Mutating an antibody Fv against a four-helix bundle copper-binding protein

The target was a four-helix bundle copper-binding protein from Parapedobacter: MIQEKFRKCMEACYGCADACDHCATACLGEDHVKEMVTCIHLDRFCAEACRMAASFMAKTSGIGHHGYVIQLCDLCAQICDDCADECEKHDMAHCRVCAEACRRCSEACRQMEAA

The starting Fv, with its heavy chain (HC) and light chain (LC) each numbered sequentially, was: VH: QVQLVQSGAEVKKPGSSVKVSCKASGGSLSTYPLSWVRQAPGQGLEWMGWISVFLDTTNYAQKFQGRVIITADESSNTAYMELNSLKSEDTAVYYCAKLSYLRSRGSGSSSSYALAIWGQGTMVTVSS VL: DIVLTQTPLSLPVSLGDQASISCRSSQSLQDSNGNTNLHWYLQKPGQSPKLLIYKVSNRASGVPDRFSGSGSGTDFTLKISRVEAEDLGVYFCSQYRKGYPFTFGAGTKLELK

A model of the two together, with the target as the first chain:
Amino acid sequence: MIQEKFRKCMEACYGCADACDHCATACLGEDHVKEMVTCIHLDRFCAEACRMAASFMAKTSGIGHHGYVIQLCDLCAQICDDCADECEKHDMAHCRVCAEACRRCSEACRQMEAA
Amino acid sequence: QVQLVQSGAEVKKPGSSVKVSCKASGGSLSTYPLSWVRQAPGQGLEWMGWISVFLDTTNYAQKFQGRVIITADESSNTAYMELNSLKSEDTAVYYCAKLSYLRSRGSGSSSSYALAIWGQGTMVTVSS
Amino acid sequence: DIVLTQTPLSLPVSLGDQASISCRSSQSLQDSNGNTNLHWYLQKPGQSPKLLIYKVSNRASGVPDRFSGSGSGTDFTLKISRVEAEDLGVYFCSQYRKGYPFTFGAGTKLELK
């Protein structure tokens, strides 16, 4: 059984990864796509980091090696904040949804790593 | 901006318990860990433990393990620190403090965690 | 636990003096990402601690530029170029390294001669 703290953080990470992948795809369809390059770039990093963090949380239950999860959560939180900062510069709905998901994920990862 | 407001001073007898409250405003307690730190008169600062409301987890400094209970009530956005089996050496000012994430803008956005926002402190005096 | 040792414990000054406070840690404060979470607080009489300097050398919002922090590894210094009356109080260094409890130096009281 996955510990409740890991489940909560994993759910935030999966939601963020999905929002970031959608946002990157939607950004490619914008007329001003050249202005979206940084957003797309950070979305791609963020989605990968969030999925890896969730995967490591699922693998760590009961055996030790929480250190890997802690380090990855630190990196994931940094990328999520950077992604949210960038997405908040843009008015599109997909950027707002992504920024909110990134903020939730960053807050979850920071609390996980602080434990 | 987050603000932390603590309950008033207390005078307690040895062997009793104290429960100090810390009410947050300007943001939900669920978005950051909240620490408790104490300071005996004329002495330094001593970290007691923290709570993550989001993760529903607590972590206590070994010195206080078994005597301290840190809780929170999300509906009132208030945290509590209860210290049991009080002794005269527990006379101190007790602070709640938010663990803040401080970012430097520029190349290489590096993170920094610090107790940046503190409550006003609650004096607890333990005497017979 | 990571022990922080501050010197001096008391620092008498005249207004306008330069002041220097040392903090030494029992082990390196540099984490695996290259960050050093060594912070400085000022506690004025009757008040809670206030963050002054974070991550060795970064001034917190509203902190005057007469305050500066430096150091690396295990040795850190806080300097005040010209002490003003509002600077009097107790200065603490602190550290937060993941996997370790928060710890603080014993404090340095900056007081008038």
């Amino acid at each position: 059984m996955i510990q409740e703290k890991f489940r909560k953080c994993m759910e935030a990470c999966y939601g963020c990864a999905d929002a970031c992948d959608h946002c990157a795809t939607a950004c490619l369809g914008e007329d001003h796509v050249k202005e979206m390059v940084t957003c797309i770039h950070l979305d791609r990093f963020c989605a990968e980091a969030c999925r890896m963090a969730a995967s490591f949380m699922a693998k760590t239950s009961g055996i030790g090696h929480h250190g890997y999860v802690i380090q990855l959560c630190d990196l994931c939180a940094q990328i999520c904040d950077d992604c949210a900062d960038e997405c908040e510069k843009h008015d599109m709905a997909h950027c707002r949804v992504c920024a909110e998901a990134c903020r939730r994920c960053s807050e979850a990862c920071r609390q996980m790593e602080a434990a | 901006q987050v603000q932390l407001v603590q309950s008033g001073a207390e005078v307690k007898k040895p062997g009793s318990s104290v429960k100090v409250s810390c009410k947050a405003s300007g943001g939900s307690l669920s978005t950051y860990p909240l620490s408790w730190v104490r300071q005996a008169p004329g002495q330094g600062l001593e970290w007691m433990g923290w709570i993550s409301v989001f993760l529903d987890t607590t972590n206590y400094a070994q010195k206080f393990q078994g005597r301290v209970i840190i809780t929170a009530d999300e509906s009132s956005n208030t945290a509590y620190m209860e210290l049991n089996s009080l002794k005269s050496e527990d006379t101190a000012v007790y602070y709640c403090a938010k663990l803040s994430y401080l970012r430097s803008r520029g190349s290489g956005s590096s993170s920094s965690y610090a107790l940046a926002i503190w409550g006003q402190g609650t004096m607890v005096t333990v005497s017979s | 636990d990571i022990v922080l040792t501050q010197t001096p414990l008391s620092l008498p000054v005249s207004l306008g003096d330069q002041a220097s406070i040392s903090c030494r840690s029992s082990q390196s404060l540099q984490d695996s990402n290259g960050n050093t979470n060594l912070h400085w607080y000022l506690q004025k009489p009757g008040q809670s601690p206030k963050l002054l300097i974070y991550k060795v050398s970064n001034r917190a919002s509203g902190v005057p530029d007469r305050f500066s922090g430096s150091g690396s590894g295990t040795d850190f210094t806080l300097k005040i170029s010209r002490v003003e009356a509002e600077d009097l109080g107790v200065y603490f260094c602190s550290q937060y390294r993941k996997g370790y409890p928060f710890t603080f130096g014993a404090g340095t009281k900056l007081e008038l001669k």

All structures and effects on binding described here were computational predictions, and none was measured.

The first design carried HC Y101Q, in CDR-H3, where the tyrosine lay against target Arg110. The mutation was predicted to impair binding severely, and the starting Fv remained the reference. No reliable pose emerged, so one could only infer that glutamine was a poor substitute for a broad ring alongside the arginine.

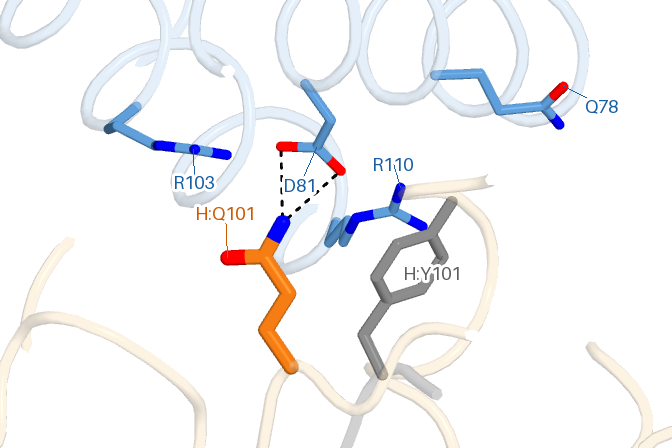
HC Y101Q is shown with target Gln78, Asp81, Arg103 and Arg110, with the old side chain in gray, the new one in orange and target residues in blue. Each close-up shows one of several predicted models, with close polar atoms joined by dashes; the text follows the consensus of the predictions, so the two can differ.

The second design made HC P33I in CDR-H1, replacing a proline that rested on target Gln111. It was expected to be a much weaker binder and was set aside. The Fv could not be placed with confidence; perhaps the loop needed proline's rigidity, or had no room for a branched side chain.

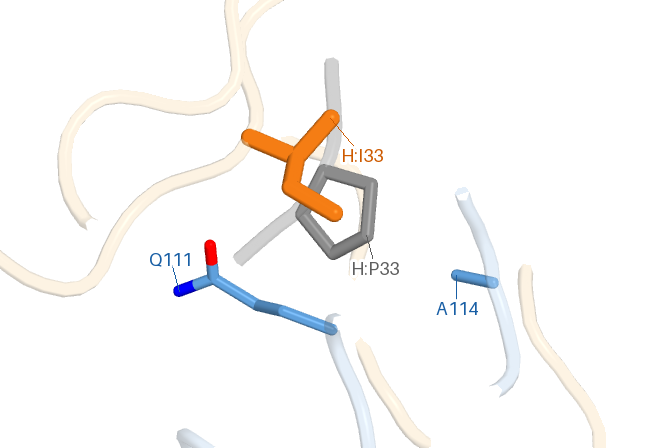
HC P33I is shown with target Gln111 and Ala114.

In CDR-L3, LC K98Q replaced a lysine that touched target Ile70 and formed a salt bridge with target Glu113. Predicted affinity was essentially unchanged, and the reference kept its lysine. The glutamine hydrogen-bonded to the backbone of Glu113 instead, which may have made up for the lost contacts.

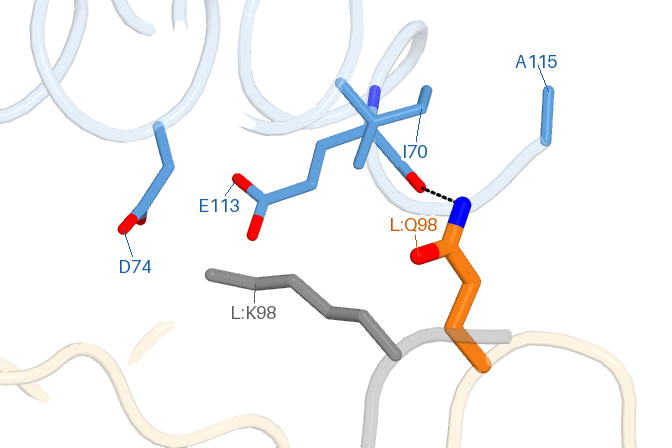
LC K98Q is shown with target Ile70, Asp74, Glu113 and Ala115.

Next came HC Y32D, at a CDR-H1 tyrosine that only grazed target Gln111. This mutation was predicted to improve binding, and the design became the reference. The aspartate formed a salt bridge with target Arg110, neighboring HC Thr31 gained backbone hydrogen bonds to target Arg110 and Gln111, and HC Trp50 reached target Glu113. HC Arg103 no longer sat close to the like charge of Arg110, although HC Tyr113 lost its hydrogen bond to Glu113. The gain probably came from trading an underused ring for a charge complementary to the target's arginine.

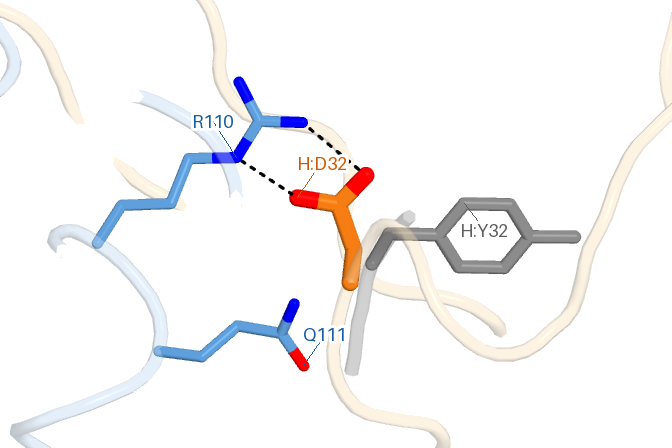
HC Y32D is shown with target Arg110 and Gln111.

On that background, HC Y101F removed the hydroxyl from the tyrosine lying against target Arg110. The change was expected to reduce affinity and was not kept. The ring still met Arg110, but that arginine lost its salt bridge with HC Asp32 and its hydrogen bond with HC Thr31, and HC Trp50 left target Glu113. The hydroxyl may have helped organize this region indirectly.

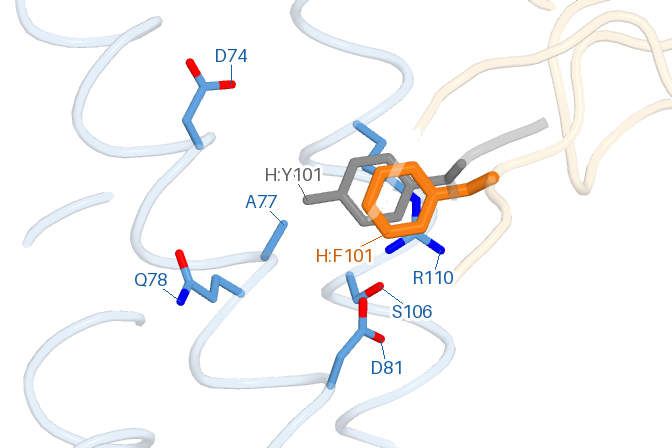
HC Y101F is shown with target residues including Ala77, Asp81 and Arg110.

HC P33I was then tried alongside HC Asp32, in a reference whose proline contacted target Gln111 and Ala114. Predicted binding fell sharply, and the proline stayed. Once again there was no trustworthy pose, which suggested that the adjacent aspartate had not relaxed the loop's need for proline.

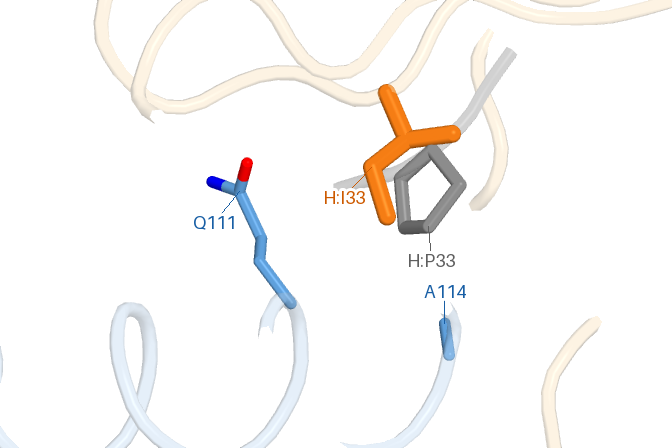
HC P33I is shown with target Gln111 and Ala114.

In CDR-H2, HC L55F replaced a leucine that sat against target Lys5, Gln111, Met112 and Ala115. This design was expected to be a stronger binder and became the reference, now carrying both HC Y32D and HC L55F. The phenylalanine kept the contacts with Gln111, Met112 and Ala115 and exchanged Lys5 for target Cys9, which HC Phe54 now touched too. The larger ring plausibly made a better fit to this mostly nonpolar patch between the target's first and last helices. Elsewhere, LC Lys98 regained a salt bridge with target Glu113, while HC Thr57 parted from Lys5 and LC Asn33 lost a hydrogen bond to target Asp74.

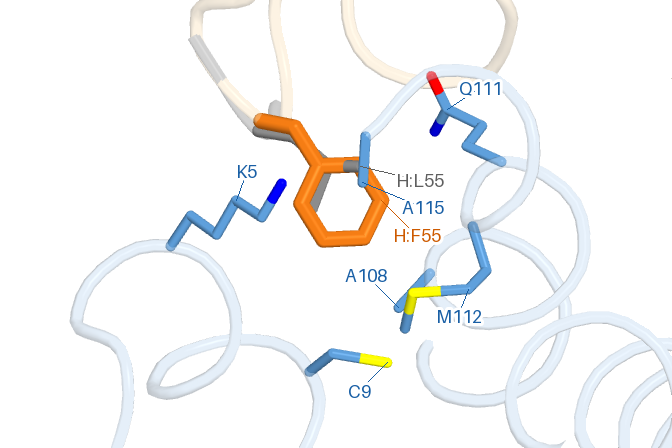
HC L55F is shown with target Lys5, Cys9, Ala108, Gln111, Met112 and Ala115.

HC S104R altered a CDR-H3 serine that had no persistent contact with the target. The mutation was predicted to impair binding and was dropped. The arginine found no lasting partner either. HC Tyr101 gained a hydrogen bond to target Asp81, but HC Arg105 came near target Arg103, and HC Tyr113 lost touch with target Glu113. Another positive charge in an arginine-rich loop may have shifted it into a less favorable arrangement.

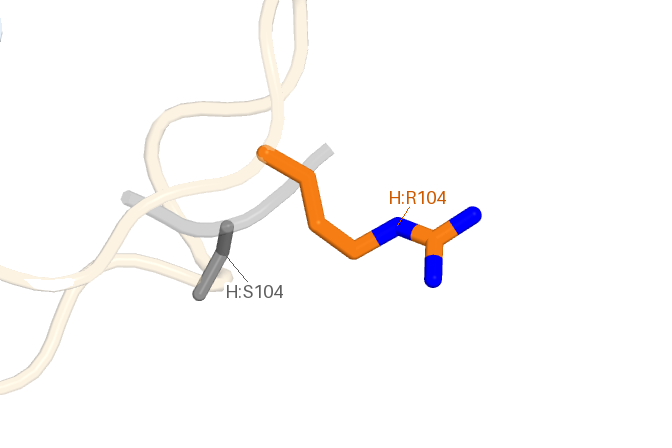
HC S104R is shown with the old binder overlaid on the new pose and no target residue near enough to draw.

The next design revisited HC Y101F with HC Phe55 present, the tyrosine still resting on target Arg110. It was expected to be a weaker binder, so the reference stood. The phenylalanine touched both Arg110 and target Ala77, and this time nothing was lost elsewhere. The contacts therefore did not explain the preference for tyrosine, and the earlier disruption around Arg110 could not be the whole story.

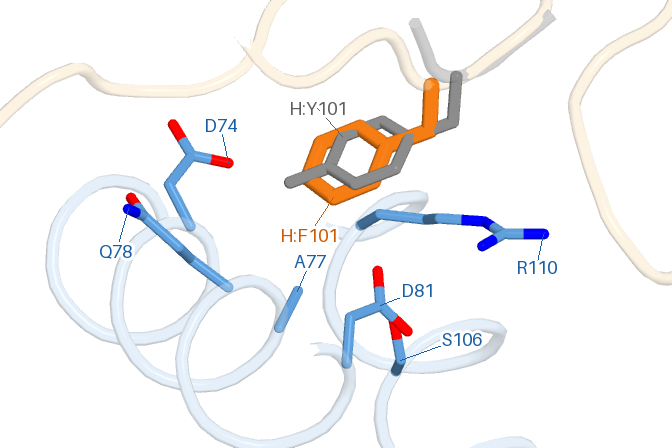
HC Y101F is shown with target residues including Ala77, Gln78 and Arg110.

HC D32Y put the original tyrosine back in place of the aspartate paired with target Arg110. The reversion was expected to reduce affinity greatly, and the aspartate was retained. No dependable pose was found. This supported a real role for the salt bridge in the predictions, though it did not explain why tyrosine had allowed a pose in the starting Fv and not here.

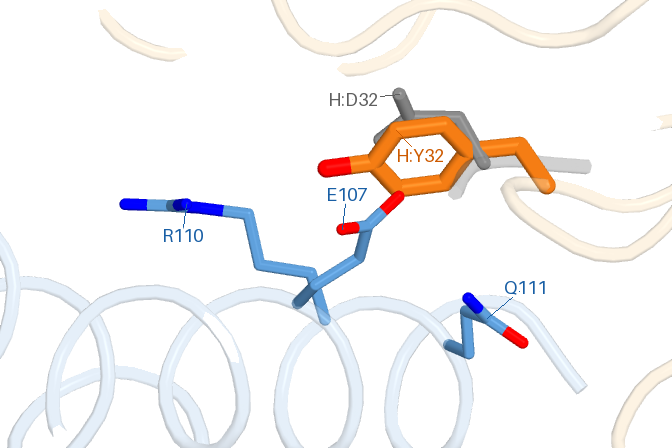
HC D32Y is shown with target Glu107, Arg110 and Gln111.

HC Y113A cut back a CDR-H3 tyrosine that leaned on target Arg110 and Glu113. It was predicted to impair binding and was not carried forward. The alanine made no consistent contact with the target. HC Tyr101 picked up hydrogen bonds to Glu113 and the backbone of Arg110, but these apparently did not repay the loss of the ring.

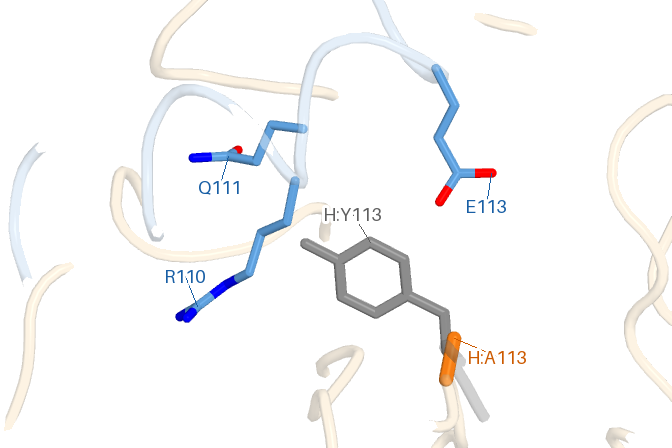
HC Y113A is shown with target Arg110, Gln111 and Glu113.

HC Y113P put proline in place of that same tyrosine against target Arg110 and Glu113. The design was expected to bind more weakly, leaving the reference unchanged. Like alanine, proline failed to engage the target, so lost packing was the simplest reading, with backbone restriction a possible added cost.

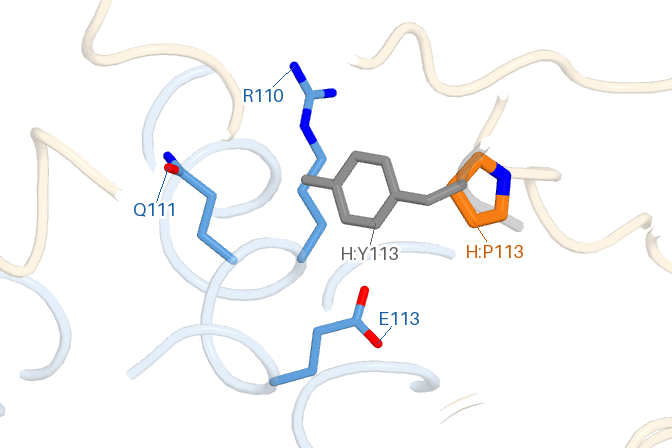
HC Y113P is shown with target Arg110, Gln111 and Glu113.

HC Y113F removed only the hydroxyl from the side chain contacting target Arg110 and Glu113. This was expected to reduce affinity, and the tyrosine was kept. Phenylalanine held on to Arg110 but no longer reached Glu113. The polar tip thus seemed to matter beside the glutamate, even though the two shared no hydrogen bond in the reference.

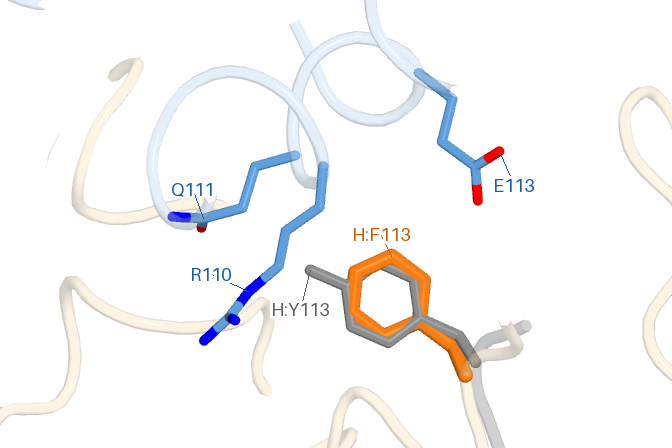
HC Y113F is shown with target Arg110, Gln111 and Glu113.

HC Y113V exchanged the tyrosine lying on target Arg110 and Glu113 for a short, branched side chain. The mutation was predicted to impair binding and was not adopted. Valine had no stable contact with the target, suggesting that hydrophobicity could not stand in for tyrosine's reach.

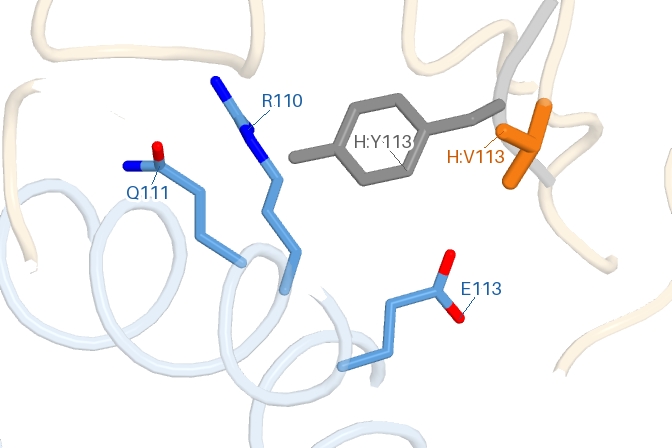
HC Y113V is shown with target Arg110, Gln111 and Glu113.

The best design overall carried HC Y32D and HC L55F. It was expected to be a much stronger binder than the starting Fv, although its interface was modelled with only moderate confidence.

Its sequence was: VH: QVQLVQSGAEVKKPGSSVKVSCKASGGSLSTDPLSWVRQAPGQGLEWMGWISVFFDTTNYAQKFQGRVIITADESSNTAYMELNSLKSEDTAVYYCAKLSYLRSRGSGSSSSYALAIWGQGTMVTVSS VL: DIVLTQTPLSLPVSLGDQASISCRSSQSLQDSNGNTNLHWYLQKPGQSPKLLIYKVSNRASGVPDRFSGSGSGTDFTLKISRVEAEDLGVYFCSQYRKGYPFTFGAGTKLELK

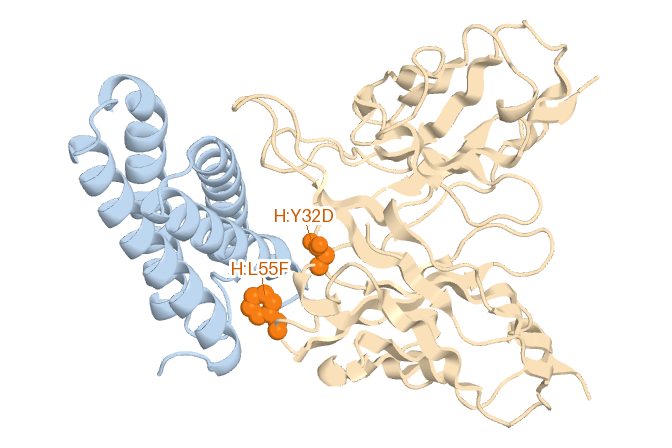
The whole final complex is shown with the target in pale blue, the binder in pale orange and the side chains from HC Y32D and HC L55F as orange spheres.

Taken together, the predictions favored a binder that surrounded target Arg110 with an acidic side chain at HC 32 and tyrosines at HC 101 and HC 113, the latter also reaching target Glu113. They favored proline at HC 33, against target Gln111, and a large aromatic side chain at HC 55, beside HC Phe54, to cover the patch around target Cys9 and Met112. The final model also had hydrogen bonds from HC Ser30, Thr31 and Ser52 to target Gln111, and salt bridges from HC Arg103 to target Asp81, Asp82 and Asp85, though these binder positions were never mutated. LC 98 accepted lysine or glutamine about equally. The predictions argued against trimming either of those tyrosines, even to phenylalanine, and against isoleucine at HC 33, an extra arginine at HC 104, or giving up the negative charge at HC 32.